The target is the bacterial Activator of Hsp90 ATPase homologue 1/2-like C-terminal domain-containing protein.

Target sequence: MTELTVNIDKVINASIERVFDAWLNPKMLSRFMKGMPDMSETDVEIDAREGGNFTFIMLLGDEKIPHTGKYLEISRPDRLVFTWASRYSVVDNSTVTLNFTKIDDNKSKISLSHVKFIDEEARSGHEGGWRCVLDKLNEVMR

Starting antibody Fv, with heavy (HC) and light (LC) chains each numbered sequentially: VH: QITLKESGPTLVKPTQTLTLTCTVSGFSLTLNLVNWIRQPPGKALEWLGVILFAGSTEYNAAFMSRLTITKDNSKNQVVLTMNNMDPVDTATYYCARFKGSLYPGGFKYWGQGTLVTVSS VL: DIQMTQSPSSLSASVGDRVTITCKASQDISYWLAWYQQKPGKAPKLLIYDASRRDTGVPDRFSGSGYGTDFTFTISSLQPEDIATYFCQQSESFPYTFGQGTKLEIK

Computed backbone of the complex, before any changes:
């Protein structure tokens, strides 16, 4: 039985430190943590430490779409691991892993892995959502 | 087995109100957005609007004064109501859903469509 | 509203030919563009999403490219079953909008 996963690589036009730090910066997160281009700025609350919790409330029109999780690993600037739960997740405690690789002083690569989906519909929806998030990240890093 | 099917009248007189029902199967309306899209004969598709998870809507401004989209999650139904129909509103009406629950990249799942003719 | 200008409006080609259709957005839509095939009397069929990604089960001869405002759809080797109308659609912002379509015929 093949495990359902999302795996995305994205080149970001910013230094590895800037790219990594954006994922722990509430002002940056509010601008890029969006699952659809039609969404407004996300309501972000984070406790940016290992074992700390976060809440991302994505906003689509008048509707709020909460996402919650816990930071499992914060290894600056190379690796960030957190849990991810939303009403669209296949499990309450799915896991997202971000690995950051330096390309040069002004370019970095993010490798995103998200695991533990219950079905292909949830996997496919999150794949699209994460691509949007990474596209927005590259925009805000310019 | 994701399916959508439009039902309702195929002939409507000018000034009357059109009501179409989209019946869905294989997915939950609390987790997926359903859109209404129409195609006048020989013309491009026109997006009419979308009903969101909790029942709020986004409408195409060109139609919003006479358009209402509602749903009943327990009946798996999304309902389009369009007031004051005119012959230019003659079109095939589709309900459609994105490939993923919040993935606006493409409409993968479509109903078969229903042709609505507006004439005296 | 974002206008989608598609060209050509119609095209005749032989089996085995390479076919190219273009779509231009009136403003930057990033990669939020899809391509559809529609046969008479049928609902549209999604072929390409995110400008360049084939949907599941779509043959390799169909491809898309582009970013920003200029997008290209290609059939690398035309087959008889590819006779249809093809159109693009942007989903960067409401209202979502569609190209007028390209009617493809075999000569």

All structures and binding outcomes here are computed predictions, and none has been measured.

HC L52I, in CDR-H2, probably makes no difference to binding. Isoleucine packs against target L60 and E63 as leucine does, suggesting that either branching pattern fits at this size. The starting design remains the running best.

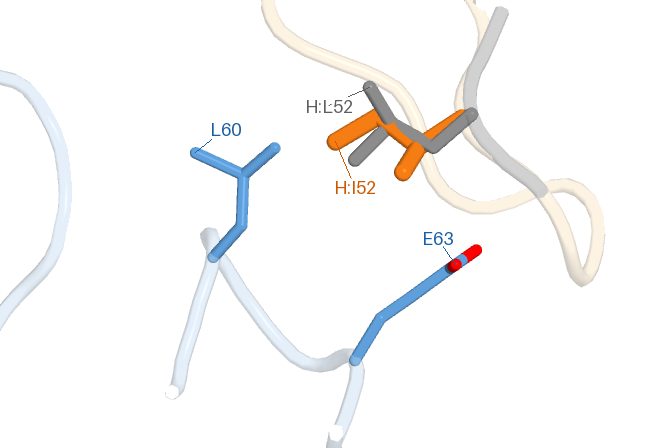
HC L52I, with the old side chain in gray, the new one in orange, and target L60 and E63 in blue. In every panel, a dashed line is a polar contact in that particular model; the text counts only contacts that most of the models share.

LC W32Y, in CDR-L1, is expected to improve binding. Tyrosine preserves tryptophan's packing against target P37 and C132 and adds a hydrogen bond to target D135, while HC L102 gains contact with target M39. A ring bearing a hydroxyl seems to suit this boundary between nonpolar and acidic surface. The mutation is carried forward.

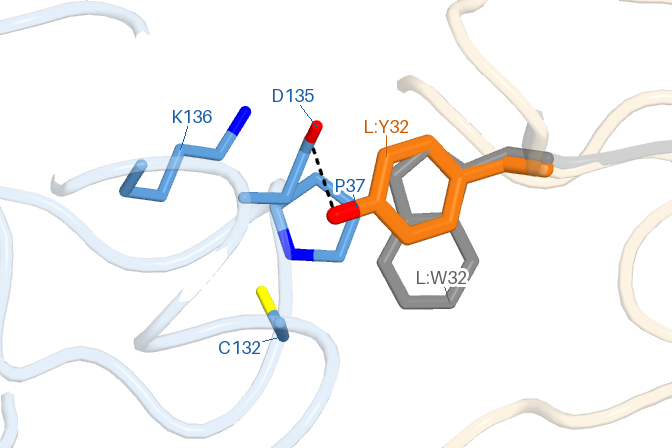
LC W32Y beside target P37, C132, D135 and K136.

Against the target, LC Y31S in CDR-L1 makes for a worse predicted binder. Tyrosine hydrogen-bonds to the backbone of target R131 and C132 and lies against R131 and D135, whereas serine only grazes D135. LC S30 and framework residue LC Y67 also lose their hydrogen bonds to target D135, and HC L102 leaves target M39. Serine is probably too short to engage this helix, and tyrosine stays.

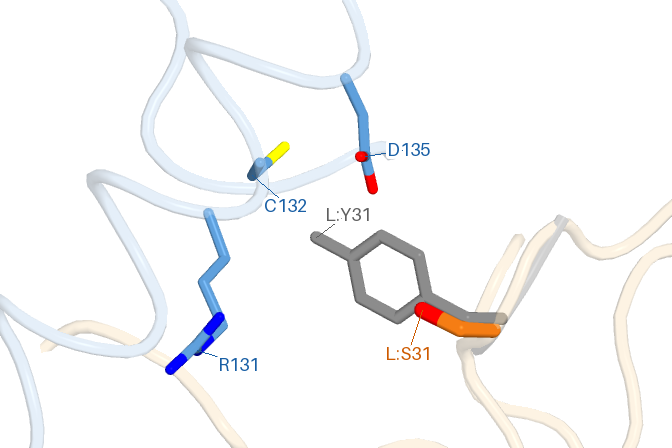
LC Y31S beside target R131, C132 and D135.

With HC G100D, in CDR-H3, the antibody is expected to bind more tightly. Glycine scarcely reaches target G125, but aspartate rests against both S124 and G125 and hydrogen-bonds to S124. HC K99 gains a hydrogen bond to the same serine. These polar contacts appear to outweigh the loss of packing between HC L102 and target M39. This variant becomes the running best.

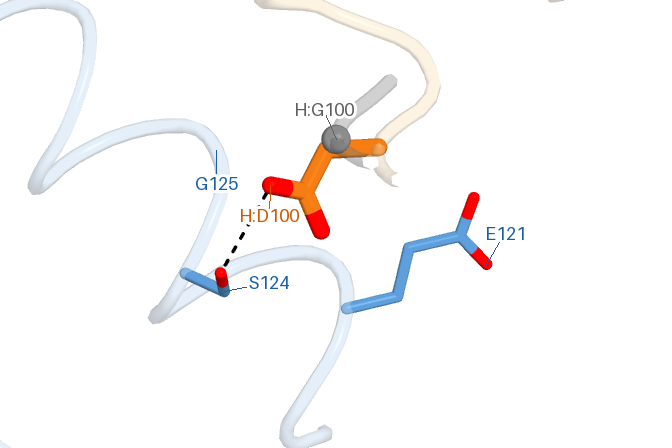
HC G100D beside target E121, S124 and G125.

HC L52Y pushes predicted binding downward. Like leucine, tyrosine contacts target L60 and E63, but its CDR-H2 neighbors suffer: HC A54 and S56 stop packing against target E63, and HC G55 loses its backbone hydrogen bond to it. Since isoleucine is tolerated, the larger ring probably displaces the loop. Leucine is retained.

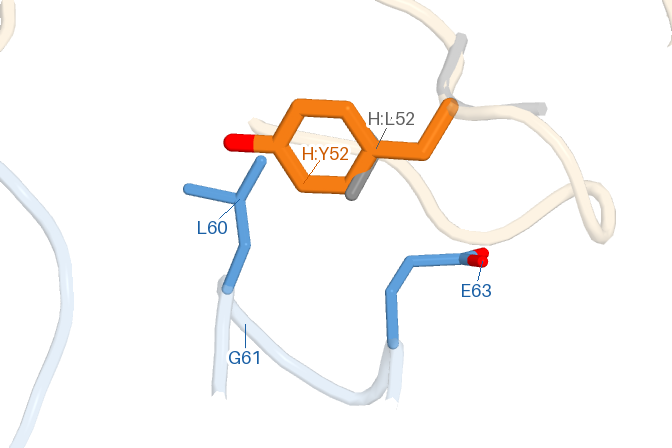
HC L52Y beside target L60, G61 and E63.

HC L102Y, in CDR-H3, probably has little effect on binding. Either side chain leans on target Y88, as might be expected of a sizable nonpolar group next to an aromatic ring. HC S101 gains a hydrogen bond to target E121 without evident benefit, and the running best is unchanged.

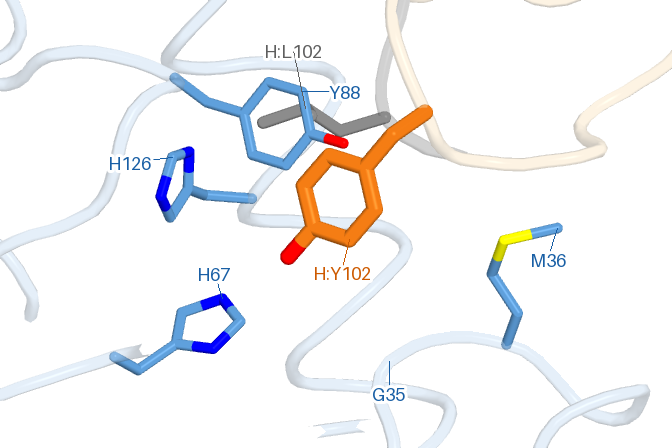
HC L102Y beside target G35, M36, H67, Y88 and H126.

LC D50Y, in CDR-L2, is expected to weaken binding greatly. The original aspartate only brushes target R131, and the variant cannot be placed reliably on the target, so contacts do not explain the result. Losing a negative charge near arginine or adding bulk could be responsible, but both are conjectures. Aspartate stays.

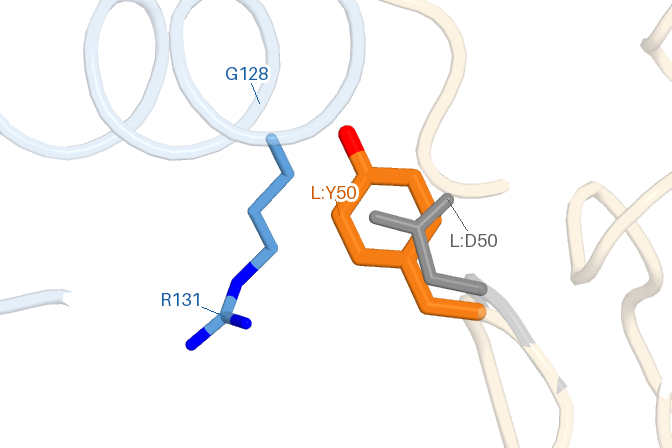
LC D50Y beside target G128 and R131.

HC A54E, in CDR-H2, makes for an essentially unchanged binder in the model. Glutamate keeps alanine's packing and backbone hydrogen bond with target E63 and adds a salt bridge to target R87. Elsewhere, HC L102 gains packing against target M36, while LC Y31 loses it against target R131. The salt bridge may only repay the cost of stripping water from its charges. The mutation is not kept.

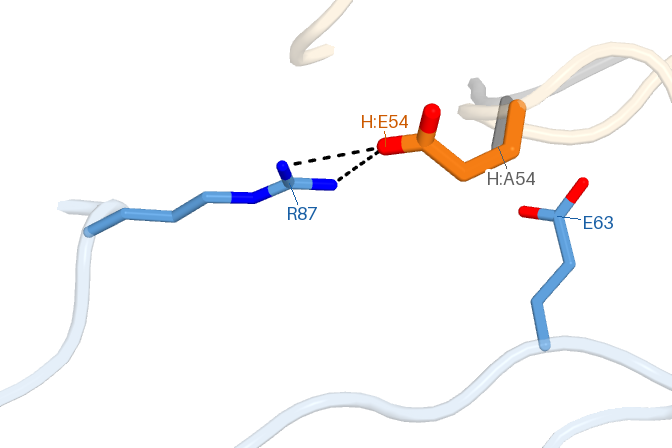
HC A54E beside target E63 and R87.

With HC Y103R, in CDR-H3, the antibody is expected to bind less tightly. Tyrosine lies across target G125 and G128. Arginine still contacts G128 and hydrogen-bonds to its backbone, but gives up G125, and the bond from HC K99 to target S124 disappears. Glycines leave a flat patch on a helix, which a ring probably covers better than a flexible, charged chain. Tyrosine is retained.

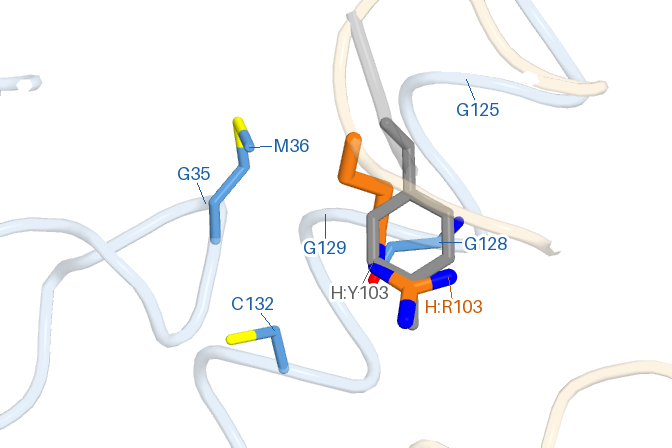
HC Y103R beside target G35, M36, G125, G128, G129 and C132.

HC L102K pushes predicted binding sharply downward. Lysine maintains leucine's contact with target Y88 and adds a hydrogen bond to target H67, while HC K99 loses its bond to target S124. Because leucine and tyrosine both fit, a likely cause is the partial burial of a positive charge, which can cost more than a hydrogen bond returns. The running best keeps leucine.

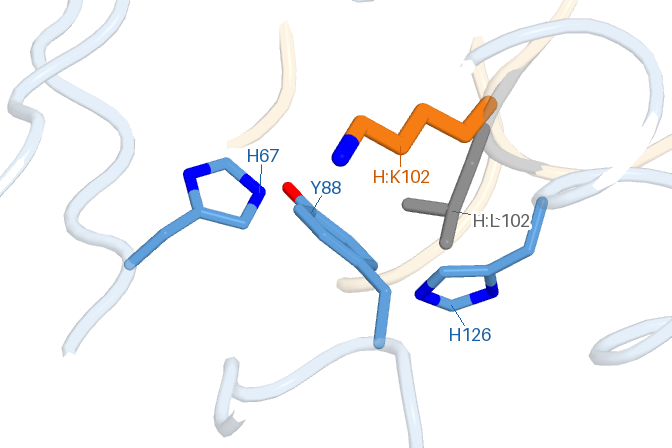
HC L102K beside target H67, Y88 and H126.

HC L31I, in CDR-H1, probably leaves binding much as it is. Both isomers offer similar hydrophobic surface and pack against target Y88. LC Y32 loses its packing against target C132 at no apparent cost. The mutation is not carried forward.

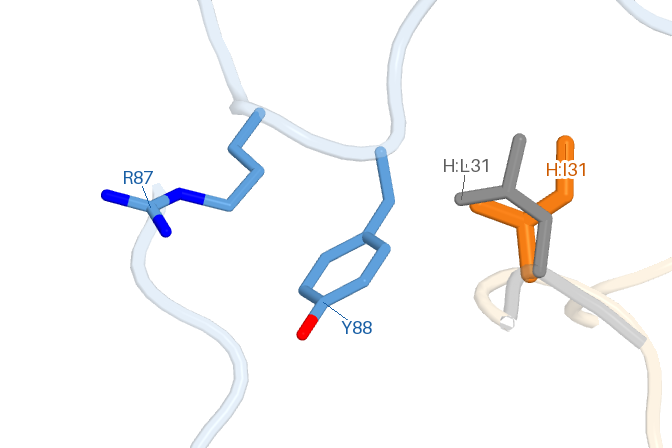
HC L31I beside target R87 and Y88.

HC R97N, at the base of CDR-H3, is expected to weaken binding severely. Arginine forms a salt bridge with target E121, whereas the shorter, neutral asparagine makes no lasting contact. HC K99 also loses its bond to target S124, and HC Y103 slips off target G125. Arginine may therefore both pair with the acid and position the loop, and it stays.

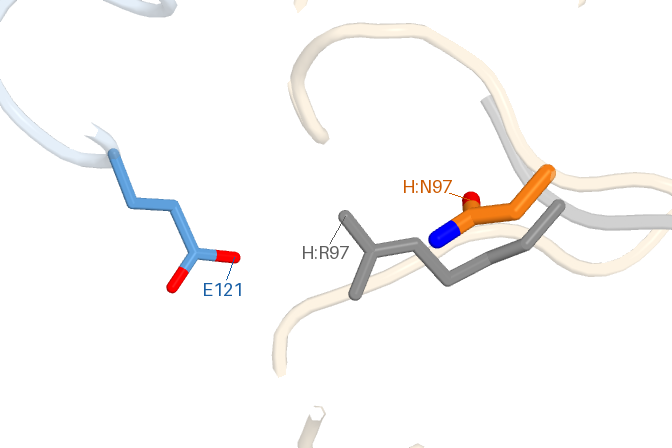
HC R97N beside target E121.

Against the target, HC E58I in CDR-H2 makes for a better predicted binder. Glutamate merely skims target G61, while isoleucine packs against target L60. LC F94 now reaches that leucine too, and HC L102 meets target M36 and I65. The broader hydrophobic contact seems to outweigh the loss of HC A54's packing with target E63 and LC Y96's hydrogen bond to target D38. This variant becomes the running best.

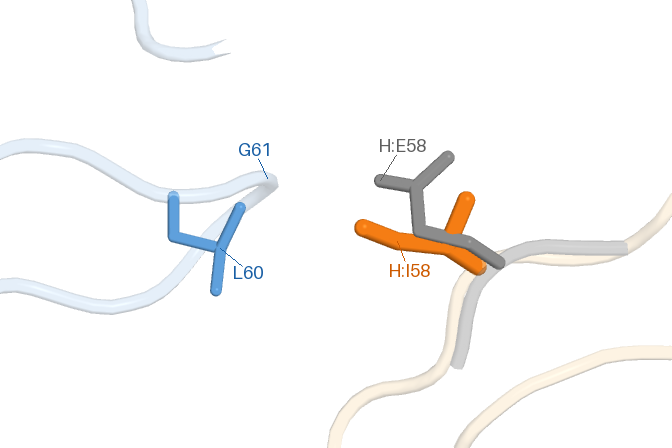
HC E58I beside target L60 and G61.

With HC D100Y, the antibody is expected to bind far less tightly. Tyrosine still sits against target S124 and G125 but lacks aspartate's hydrogen bond to S124. HC K99 loses its own bond to that serine, and HC L102 parts from target I65. The site seems to reward a compact hydrogen-bonding side chain, which glycine lacks and tyrosine is too bulky to mimic. Aspartate is retained.

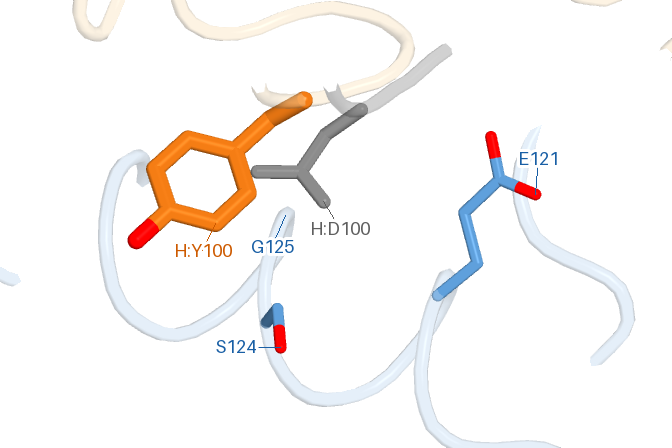
HC D100Y beside target E121, S124 and G125.

HC P104F, in CDR-H3, basically pushes predicted binding neither up nor down. Phenylalanine keeps proline's contact with target M36 and extends to target L60, while HC A54 and LC S93 gain packing against target E63 and D38, respectively. In exchange, HC F53 leaves target I65, HC L102 leaves target M36, and HC K99 loses its bond to target S124. Gains and losses apparently cancel, and proline stays.

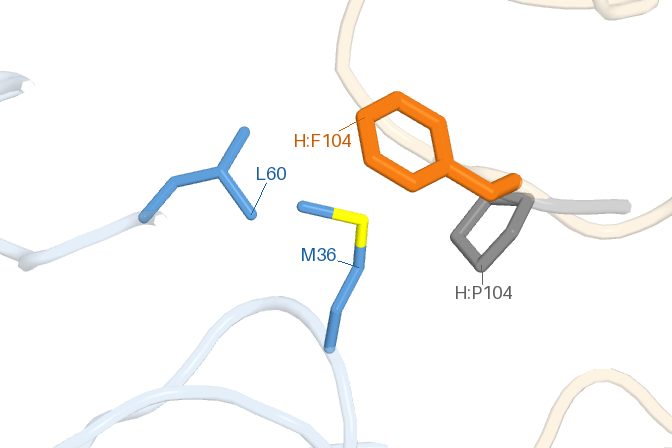
HC P104F beside target M36 and L60.

The best design overall combines LC W32Y, HC G100D and HC E58I. It is predicted to bind far better than the starting antibody, and its interface is modelled with confidence.

Final sequence: VH: QITLKESGPTLVKPTQTLTLTCTVSGFSLTLNLVNWIRQPPGKALEWLGVILFAGSTIYNAAFMSRLTITKDNSKNQVVLTMNNMDPVDTATYYCARFKDSLYPGGFKYWGQGTLVTVSS VL: DIQMTQSPSSLSASVGDRVTITCKASQDISYYLAWYQQKPGKAPKLLIYDASRRDTGVPDRFSGSGYGTDFTFTISSLQPEDIATYFCQQSESFPYTFGQGTKLEIK

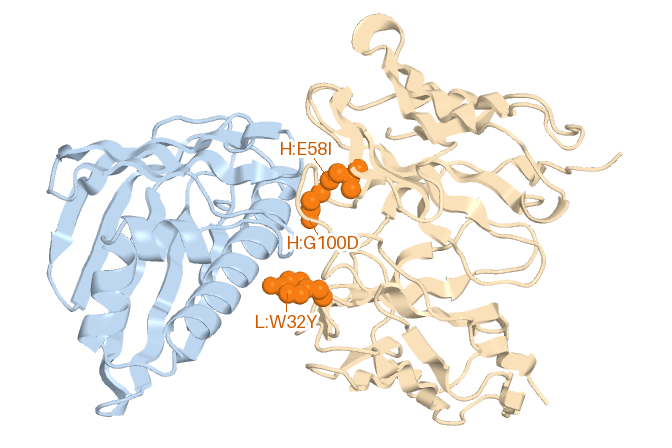
The final complex, with the target in pale blue, the antibody in pale orange, and the side chains that differ from the start as orange spheres.

The predictions favor a binder that matches both the target's polar helix and the hydrophobic residues nearby. Along the helix, they favor a long positive side chain at HC R97 for target E121, a compact polar one at HC D100 for target S124, and a flat ring at HC Y103 over target G125 and G128. LC Y31 and Y32 combine aromatic packing with hydrogen bonds around target R131, C132 and D135.

Around target M36, L60 and I65, the predictions favor uncharged, largely nonpolar side chains at HC 52, 58 and 102. HC 52 is best kept near the size of leucine, apparently so that the CDR-H2 backbone can hold target E63. The alternatives tried at HC 31, 54 and 104 are tolerated but bring no predicted gain.

The changes to avoid most, according to the predictions, are tyrosine at LC 50 or HC 100, lysine at HC 102, and asparagine in place of HC R97. Tyrosine at HC 52, arginine at HC 103 and serine at LC 31 are also disfavored. An added hydrogen bond or salt bridge does not by itself ensure better predicted binding, so each must be weighed against its surroundings and the contacts lost elsewhere.